# Supplementary Note: Sequential Edits to an Antibody Fv Against a PTS EIIB Type-3 Domain-Containing Protein

The target was the PTS EIIB type-3 domain-containing protein from Bacillota.

Target sequence: MKILLACNLGMSTSLLVEKIKEEAKKKNIDAEVDAVPFDKVALSVNQTDILLLGPQVRYLVNKFKDQFGDKIPVIEAMNMSDYALLKADNILRDAMDLYNKKK

Starting antibody Fv, heavy then light variable domain, each numbered sequentially: VH: EVQLVESGGGLVKPGGSLKLSCAASGFTSNFNIESWVRQTPEKRLEWVAMIVVLGGETYYPDSVKGRFTISRDNAKNTLYLQMSSLRSEDTAMYYCARDDFLTDSLYWGQGTLVTVSS VL: DIQMTQSPASQSASLGESVTITCLASQTISIALAWYQQKPGKSPQLLIYAASNLADGVPSRFSGSGSGTKFSFKISSLQAEDFVSYYCQQSMSKPTTFGGGTKLEIK

A model of the two together, with the target as the first chain:
């Protein structure tokens, strides 16, 4: 599966992507994890199962669901506290819970 | 207004210790990552420490691991860099930087100079 | 560690000209690349993030492009204030690393 983060691609983004990859590996989830800025999400739509928005752009969730919801099963904003603490286990758990409901 | 002000730089002998401070003001949250970045006399930029402010998790490159410790006093809104076992190659201008998650903005201080010399 | 090779180390140009600065990464960094301007005696200032996105308030004469291992930074129609130093930075993996810098000098 492919998990895509829409973030500014600073060091916090890279740390979080690394931690999510580690959590997926621990949980035996075969996941590719990448990040793009939100204006480049359209380039990855057809290969993305889960789109996680940075919490600072939470107000765009419904716009992204309207625009990409037919192609991306899960579109959600990350919890601000989990993002700020780099709680990849919480982020991955919440994303997988939503993904499994869409099955 | 938002501001980062470094202090504590100076002249120190090799093997010595020094503690840098970075006082933050004008910020409305603690949802951020804070870092120390140094600039050598040759003008090279190097990241040397990072802290996730809420959780306290810290990261260092191998060049300073075990010698430098980043910490924060959240009540004073002040970031620290404890440096020990200093070497001549640690001579640099030390900047603090704040990656603020709410504003999605990166802020830098003006720097404090550390000179490690016999 | 990911090494960033920035070229040229210095460049002379005249007002109104265009210049291009290049950064090469030792392994793929996707688009996790930033460009900074540093004026003498000042801290670095972010110009471009995610290889091509202008930071807020940055004039449109600055642009960036590239992905993977090769990245370019261009200044069109050089102004007097542009004759300072520039750095790239990769943020793909820790430790984050910087290019060696480019000093832009007026002819």
């Amino acid at each position: 599966m492919k998990i895509l983060l829409a973030c500014n691609l600073g060091m916090s983004t890279s740390l979080l992507v690394e931690k999510i990859k580690e959590e997926a590996k621990k949980k035996n989830i075969d996941a590719e994890v990448d990040a793009v800025p939100f204006d480049k999400v359209a380039l990855s739509v057809n290969q993305t199962d889960i789109l996680l928005l940075g919490p600072q752009v939470r107000y765009l969730v419904n716009k992204f669901k309207d625009q990409f919801g037919d192609k991306i099963p899960v579109i959600e904003a990350m919890n601000m506290s989990d993002y700020a603490l780099l709680k990849a286990d919480n982020i991955l758990r919440d994303a997988m819970d939503l993904y499994n409901k869409k099955k | 207004e938002v501001q980062l002000v470094e202090s504590g730089g100076g002249l120190v002998k090799p093997g010595g210790s020094l503690k840098l401070s970075c006082a933050a003001s004008g910020f409305t949250s603690n949802f951020n990552i804070e870092s120390w970045v140094r600039q050598t006399p040759e003008k090279r930029l190097e990241w040397v420490a990072m802290i996730v402010v809420l959780g306290g998790e810290t990261y260092y490159p191998d060049s300073v691991k075990g010698r430098f410790t980043i910490s924060r006093d959240n009540a004073k809104n002040t970031l620290y860099l404890q440096m020990s076992s200093l070497r001549s190659e640690d001579t640099a201008m030390y900047y603090c930087a704040r990656d603020d998650f709410l504003t999605d903005s990166l802020y830098w201080g003006q720097g404090t100079l550390v000179t490690v010399s016999s | 560690d990911i090494q960033m090779t920035q070229s040229p180390a210095s460049q002379s140009a005249s007002l109104g000209e265009s210049v291009t600065i290049t950064c090469l990464a030792s392994q793929t960094i996707s688009i996790a690349l930033a460009w900074y301007q540093q004026k003498p005696g000042k801290s670095p200032q972010l110009l471009i993030y995610a290889a091509s996105n202008l930071a807020d308030g940055v004039p449109s004469r600055f642009s960036g492009s590239g992905s993977g291992t090769k990245f370019s930074f261009k200044i069109s129609s050089l102004q007097a204030e542009d004759f300072v130093s520039y750095y790239c930075q990769q943020s793909m993996s820790k430790p984050t690393t910087f290019g060696g810098g480019t000093k832009l000098e007026i002819k």

The structures and the binding outcomes in this note all came from computational prediction; none was measured.

## 1. Light I31Y

The first candidate changed one residue in CDR-L1. In the starting design, light I31 rested against target L9 and P37, a small greasy contact at the light-chain edge. The edit put a tyrosine there.

Predicted binding was far stronger, and the edit was carried into the parent sequence. Light Y31 kept P37, gave up L9 and reached target K40. An aromatic ring with a polar end probably suits a proline beside a lysine better than a purely aliphatic side chain does. Some heavy-chain contacts also shifted: F31 came away from target M80 and A84, while N32 met A84.

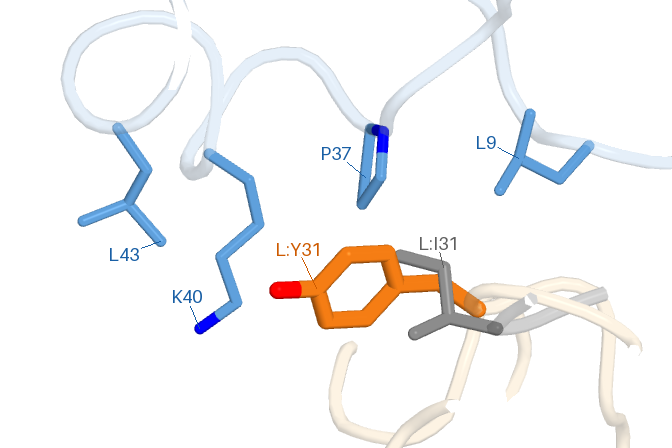
Close-up of light I31Y with target L9, P37, K40 and L43; the old side chain is gray, the new one orange and the target's residues blue. The close-ups each come from a single predicted structure, whose polar contacts are dashed; only those that persist from model to model count as bonds in the text.

## 2. Heavy F101I + light S91Y + light S93T

Three edits were made together in the two CDR3 loops. Heavy F101 lay across target P55, M80, Y83 and A84. The side chain of light S91 hydrogen-bonded to the backbone of target L9 and touched G10 and M11, while its own backbone bonded to S14. Light S93 only grazed M11.

The trio was favored by the calculation, and all three edits joined the parent sequence. Heavy I101 settled among target S12, Y83, A84 and L86. Light Y91 preserved every contact of the serine, and light T93 made only slight contact with E18. The more compact isoleucine may have fitted its pocket better, but the edits arrived together and none can be credited alone.

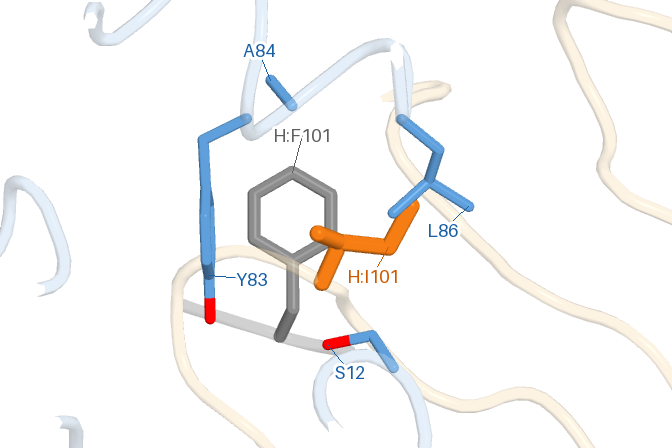
Close-up of heavy F101I, with the old binder laid onto the new pose, beside target S12, Y83, A84 and L86.

## 3. Heavy L102Q

Next to I101 in CDR-H3, heavy L102 covered target Y83 and A84 with its side chain, and its backbone hydrogen-bonded to Q56. The edit replaced this leucine with glutamine.

Computed binding went down, so the parent sequence was unchanged. Heavy Q102 lost both side-chain contacts and was left with a faint touch on Q56. A polar amide is likely a poor substitute for a greasy side chain against this tyrosine and alanine.

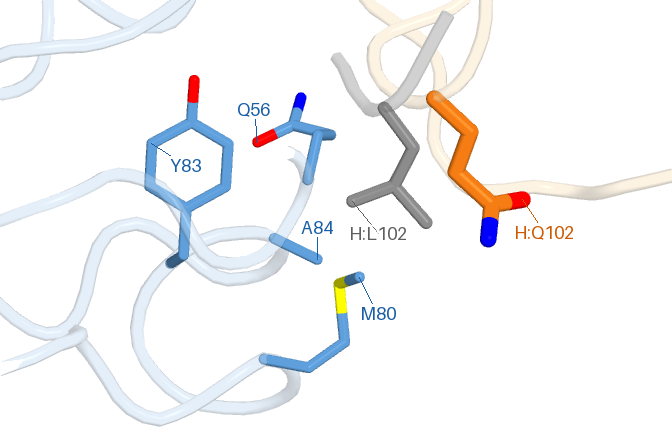
Close-up of heavy L102Q with target Q56, M80, Y83 and A84.

## 4. Heavy Y59S

Heavy Y59, in CDR-H2, leaned on target L15. This candidate cut it back to serine.

The calculation saw essentially no difference, and the parent sequence stood. Heavy S59 had no lasting contact with the target, but heavy M50 moved onto L15 and heavy D99 onto M11. The light K94 backbone lost its hydrogen bond to E18. The neighbor's cover of L15 may have compensated for the missing ring.

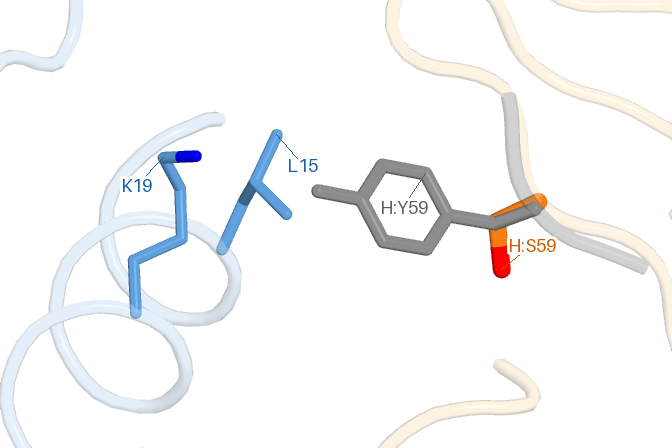
Close-up of heavy Y59S with target L15 and K19.

## 5. Light S30Y

Light S30 sits beside Y31 in CDR-L1, where its side chain hydrogen-bonded to the backbone of target A35. The edit exchanged it for tyrosine.

This substitution was predicted to weaken binding and was not kept. Light Y30 only brushed target D34, although light Y49 gained a contact with N8. The added bulk found little to rest on, which suggests that a large side chain fits poorly here.

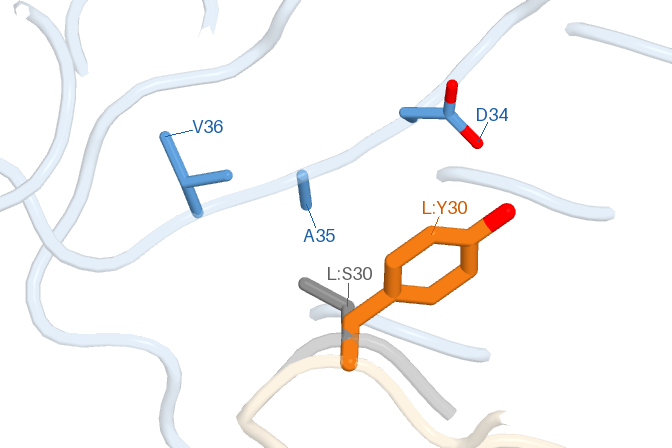
Close-up of light S30Y with target D34, A35 and V36.

## 6. Light N53E

Light N53, in CDR-L2, made just a marginal contact with target N8. The edit introduced a glutamate.

Predicted binding was about the same, and the parent sequence did not change. Light E53 ended up near target D39, an acid facing an acid. That is unhelpful in principle, but at a position with so little contact the cost was apparently small.

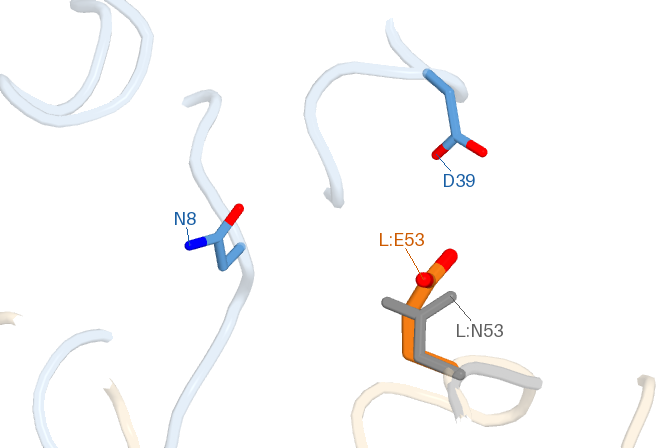
Close-up of light N53E with target N8 and D39.

## 7. Heavy L102R

Heavy L102 was tested again, this time as arginine. In the parent sequence it still covered target Y83 and A84 and held Q56 through its backbone.

The arginine was disfavored by the calculation, and leucine remained. Heavy R102 retained the backbone hydrogen bond to Q56 and touched M80 and A84, so lost contact was not the whole story. Placing a positive charge against a largely greasy surface is the likelier problem.

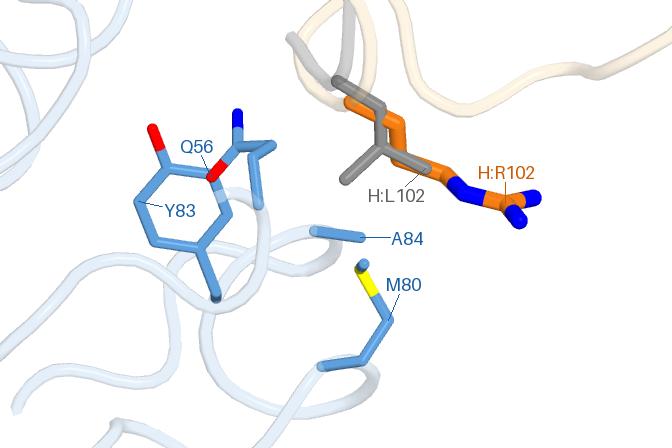
Close-up of heavy L102R with target Q56, M80, Y83 and A84.

## 8. Heavy D104T + light Y91G

This candidate paired edits in both CDR3 loops. Heavy D104 touched target G10. Light Y91 hydrogen-bonded through its side chain to the backbone of L9, lay against G10 and M11, and bonded to S14 through its backbone.

Together the edits were expected to hurt, and neither was adopted. Heavy T104 gained a hydrogen bond and packing with N8, whereas light G91 kept only the backbone bond to S14. Having no side chain, glycine could not replace the tyrosine's other contacts, a plausible cause, though the pair was not separated.

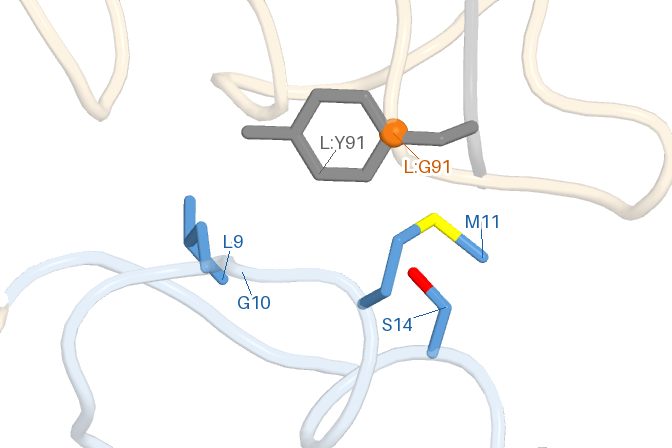
Close-up of light Y91G with target L9, G10, M11 and S14.

## 9. Light Y91H

Light Y91 was next changed alone, to histidine, from the same set of contacts with target L9, G10, M11 and S14.

Predicted binding was much weaker, and tyrosine stayed. Yet light H91 reproduced both hydrogen bonds and touched L9, G10 and M11, so its own contacts do not explain the drop. The visible losses were in the heavy chain: F31 left L85, I101 left L86, and the L102 backbone let go of Q56.

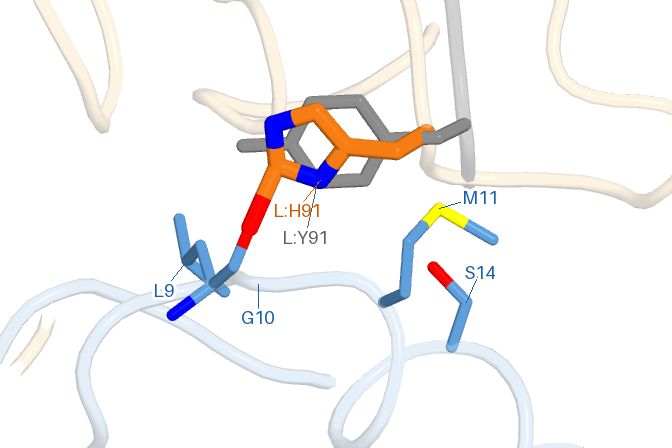
Close-up of light Y91H with target L9, G10, M11 and S14.

## 10. Heavy I101L

Heavy I101 filled a spot between target S12, Y83, A84 and L86. The edit swapped it for leucine, its isomer.

Computed binding fell sharply, and isoleucine was retained. Heavy L101 held on to S12 and A84 only, and neighboring heavy L102 lost Y83 and A84. Since the two residues match in size and greasiness, the difference probably lies in side-chain shape.

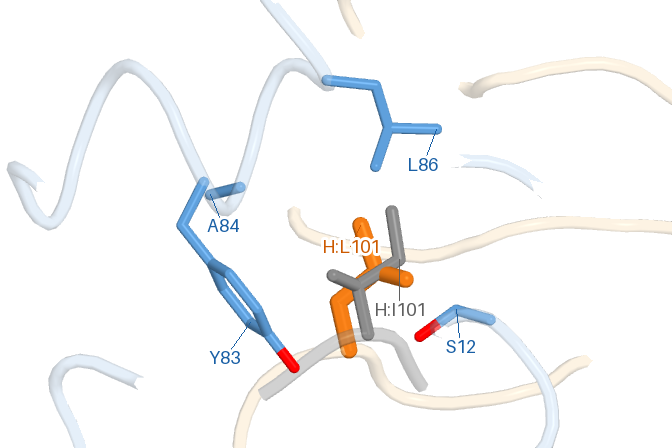
Close-up of heavy I101L with target S12, Y83, A84 and L86.

## 11. Light Y31N + light M92E

Here two light-chain residues changed. Y31, in CDR-L1, lay against target V36, P37 and K40; M92, in CDR-L3, skimmed S14, E18, D34 and A35.

The pair was predicted to weaken binding severely, and the parent sequence was kept. The modelling did not settle on a reliable complex, so no new contacts can be described. A glutamate close to acidic E18 and D34 would be expected to meet repulsion, but the loss of Y31 may matter as much.

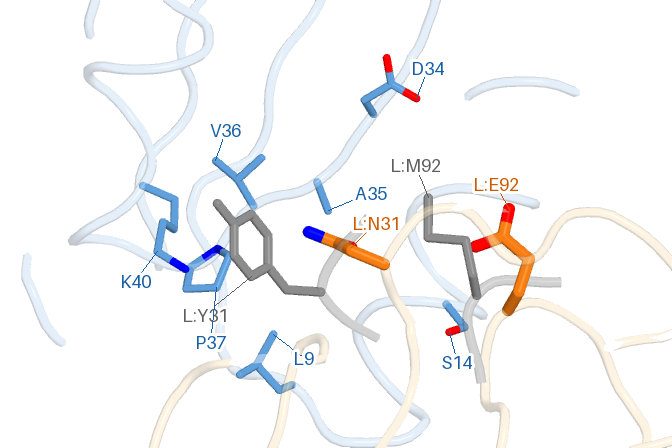
Close-up of light Y31N + light M92E with target L9, S14, D34, A35, V36, P37 and K40.

## 12. Heavy V52T + heavy E57P + light Y49F

Two of these three edits fell in CDR-H2, where V52 touched target L86 and E57 formed a salt bridge with K19. The third was at light Y49, a framework residue with slight contact to N8 and L9.

The calculation called it a draw, and none of the edits was taken up. Heavy T52 turned to L15, while neighboring heavy V53 covered L85 and L86. Heavy P57 lost the salt bridge, and light F49 rested on N8. The new greasy contacts may have offset the lost charge pair, although the separate effects are unknown.

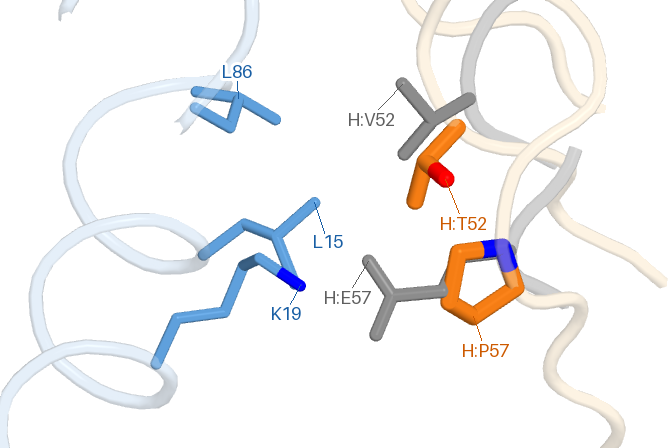
Close-up of heavy V52T + heavy E57P with target L15, K19 and L86.

## 13. Heavy Y59Q

Heavy Y59, still resting on target L15, was changed to glutamine.

Predicted binding again barely moved, and the tyrosine remained. Heavy Q59 hydrogen-bonded to E18, and heavy M50 took over at L15. In exchange, light K94 lost its salt bridge and backbone hydrogen bond to E18, bonding to S14 instead. These gains and losses plausibly cancelled.

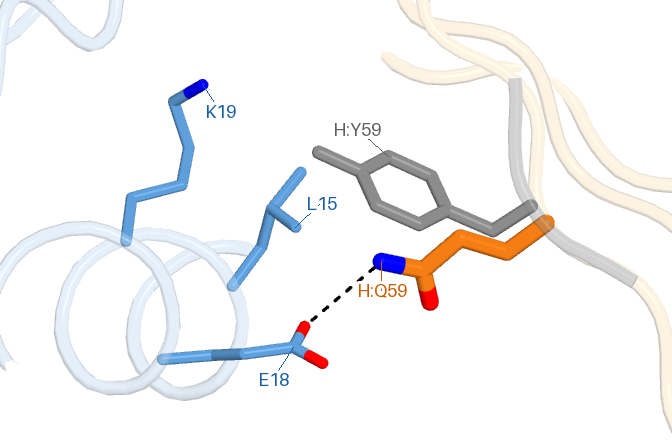
Close-up of heavy Y59Q with target L15, E18 and K19.

## 14. Heavy L102N

Asparagine was placed at heavy 102, where the parent leucine covered target Y83 and A84 and its backbone bonded to Q56.

The edit was strongly disfavored, and leucine stayed. Heavy N102 barely met Q56, while heavy I101 lost L86 and heavy D104 lost G10. A short polar side chain probably cannot supply the greasy cover this spot needs.

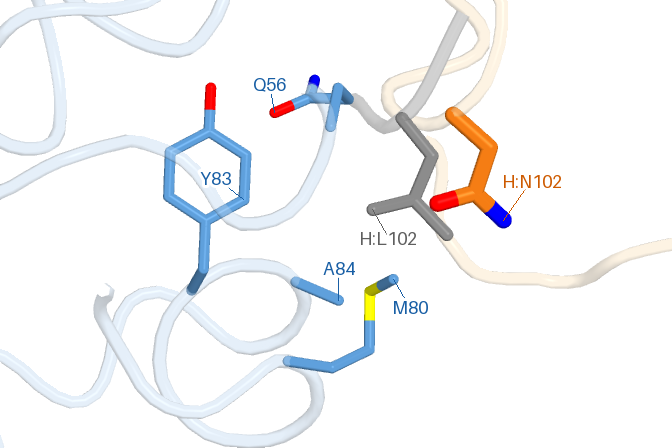
Close-up of heavy L102N with target Q56, M80, Y83 and A84.

## 15. Heavy F31Y + light A55E

Heavy F31, in CDR-H1, lay on target A84 and L85. Light A55, in CDR-L2, had no lasting contact with the target. The two were changed together.

No real change in binding was predicted, and the parent sequence was left alone. Heavy Y31 rested on the same two residues, and light E55 remained without a partner. Tyrosine keeps the aromatic ring, which likely explains why the contact survived.

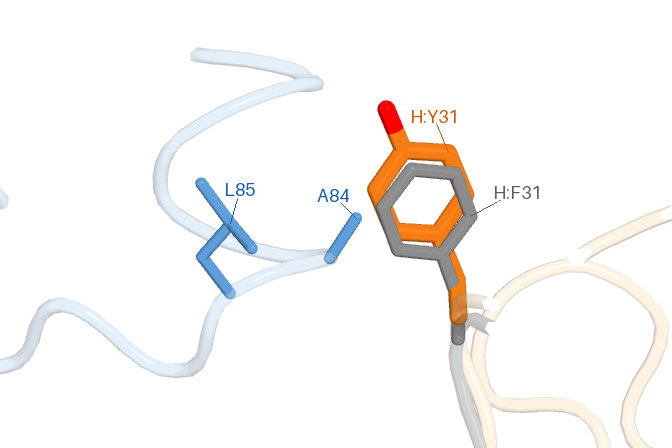
Close-up of heavy F31Y with target A84 and L85.

## 16. Light S30I + light Y91D

This candidate altered S30, whose side chain bonded to the backbone of target A35, and Y91, with its contacts to L9, G10, M11 and S14.

Predicted binding was far weaker, and both edits were dropped. Light I30 lay against D34. Light D91 kept its backbone bond to S14 and its packing on M11, and its side chain now bonded to the M11 backbone, but L9 and G10 were lost. Replacing a broad aromatic residue with a small charged one is a likely contributor, though S30I cannot be excluded.

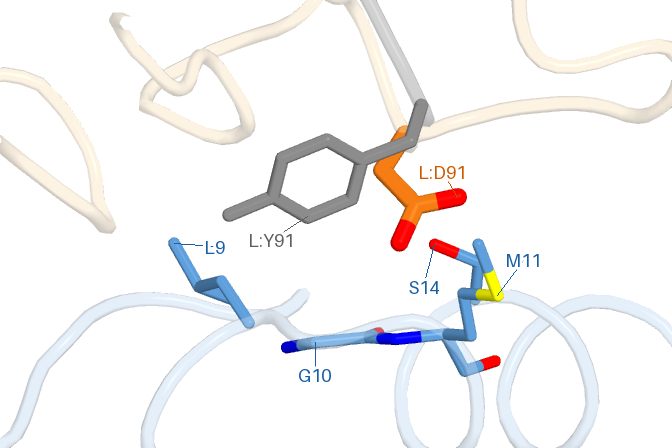
Close-up of light Y91D with target L9, G10, M11 and S14.

## 17. Light N53K + light M92K

Two lysines were introduced, at light N53, which had slight contact with target N8, and at light M92, which skimmed S14, E18, D34 and A35.

The pair was predicted to strengthen binding, and both edits entered the parent sequence. Light K53 hydrogen-bonded to N8, and light K92 formed a salt bridge with D34. Some contacts disappeared, including the bond from light S30 to A35. Positive charge near an acidic residue probably helped, but the two lysines were not tested apart.

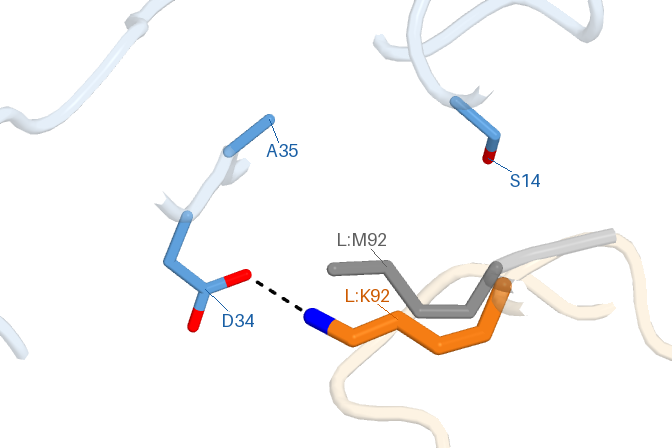
Close-up of light M92K with target S14, D34 and A35.

## 18. Heavy I101T + light Y91Q

Starting from the lysine-bearing parent sequence, this candidate changed heavy I101, set among target S12, Y83, A84 and L86, and light Y91, which now touched L9 and M11 and kept both hydrogen bonds.

Computed binding went down, and neither edit was kept. Heavy T101 lost L86. Light Q91 lost its side-chain bond to the L9 backbone but kept the backbone bond to S14. Both edits traded greasy or aromatic surface for polarity, a likely shared weakness, with the individual shares unresolved.

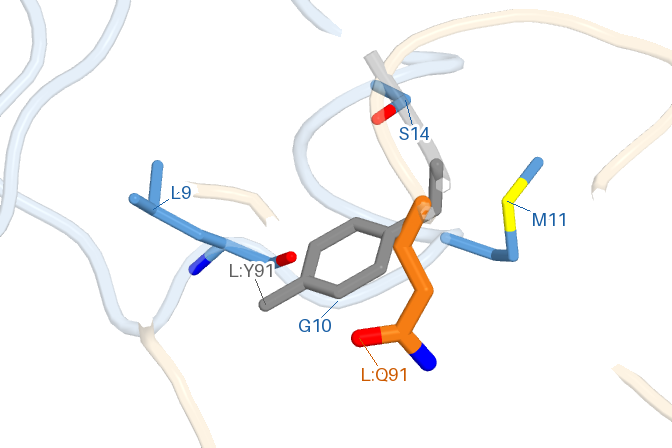
Close-up of light Y91Q with target L9, G10, M11 and S14.

## Overall best sequence

The best candidate was the parent sequence formed at candidate 17, with light I31Y, N53K, S91Y, M92K and S93T plus heavy F101I. Its predicted binding was far stronger than that of the starting design.

Final sequence: VH: EVQLVESGGGLVKPGGSLKLSCAASGFTSNFNIESWVRQTPEKRLEWVAMIVVLGGETYYPDSVKGRFTISRDNAKNTLYLQMSSLRSEDTAMYYCARDDILTDSLYWGQGTLVTVSS VL: DIQMTQSPASQSASLGESVTITCLASQTISYALAWYQQKPGKSPQLLIYAASKLADGVPSRFSGSGSGTKFSFKISSLQAEDFVSYYCQQYKTKPTTFGGGTKLEIK

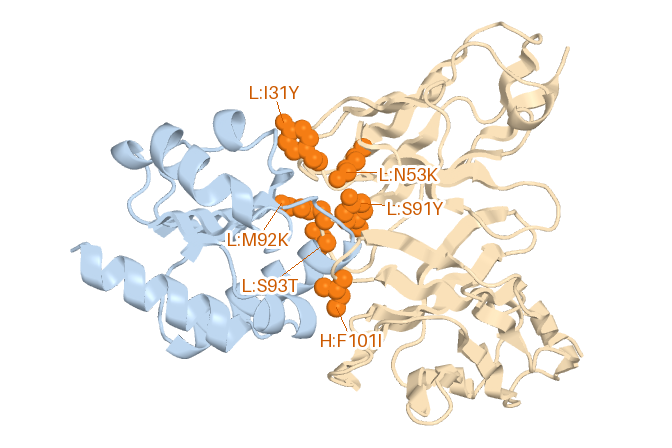
The whole final complex, with the target in pale blue, the binder in pale orange and the side chains that differ from the start shown as orange spheres.

## What this target wants from a binder

The predictions favored a greasy heavy-chain CDR3 against target S12, Y83, A84 and L86. Leucine at heavy 102 was the clearest requirement: glutamine, arginine and asparagine each lowered predicted binding on their own. At heavy 101, isoleucine was preferred to leucine; threonine also fared worse, but only alongside another edit.

On the light chain, the predictions favored tyrosine at 31, near P37 and K40, and at 91, near L9, M11 and S14. Histidine at 91 was strongly disfavored alone, and glycine, aspartate and glutamine all appeared in weaker pairs. Small, polar serine at 30 was preferred to tyrosine. Lysines at 53 and 92 were favored as a pair, the latter facing acidic D34.

Other positions were forgiving. Heavy 59 accepted serine or glutamine, and heavy 31 kept its contacts as tyrosine. The salt bridge from heavy E57 to K19 was lost without a net penalty, though other edits came with it.

The predictions advise against polar or charged side chains at heavy 102 and against replacing the light-chain tyrosine at 91. They also suggest caution with acids near E18 and D34, a weaker lesson because glutamate at light 92 was tried only together with the loss of Y31.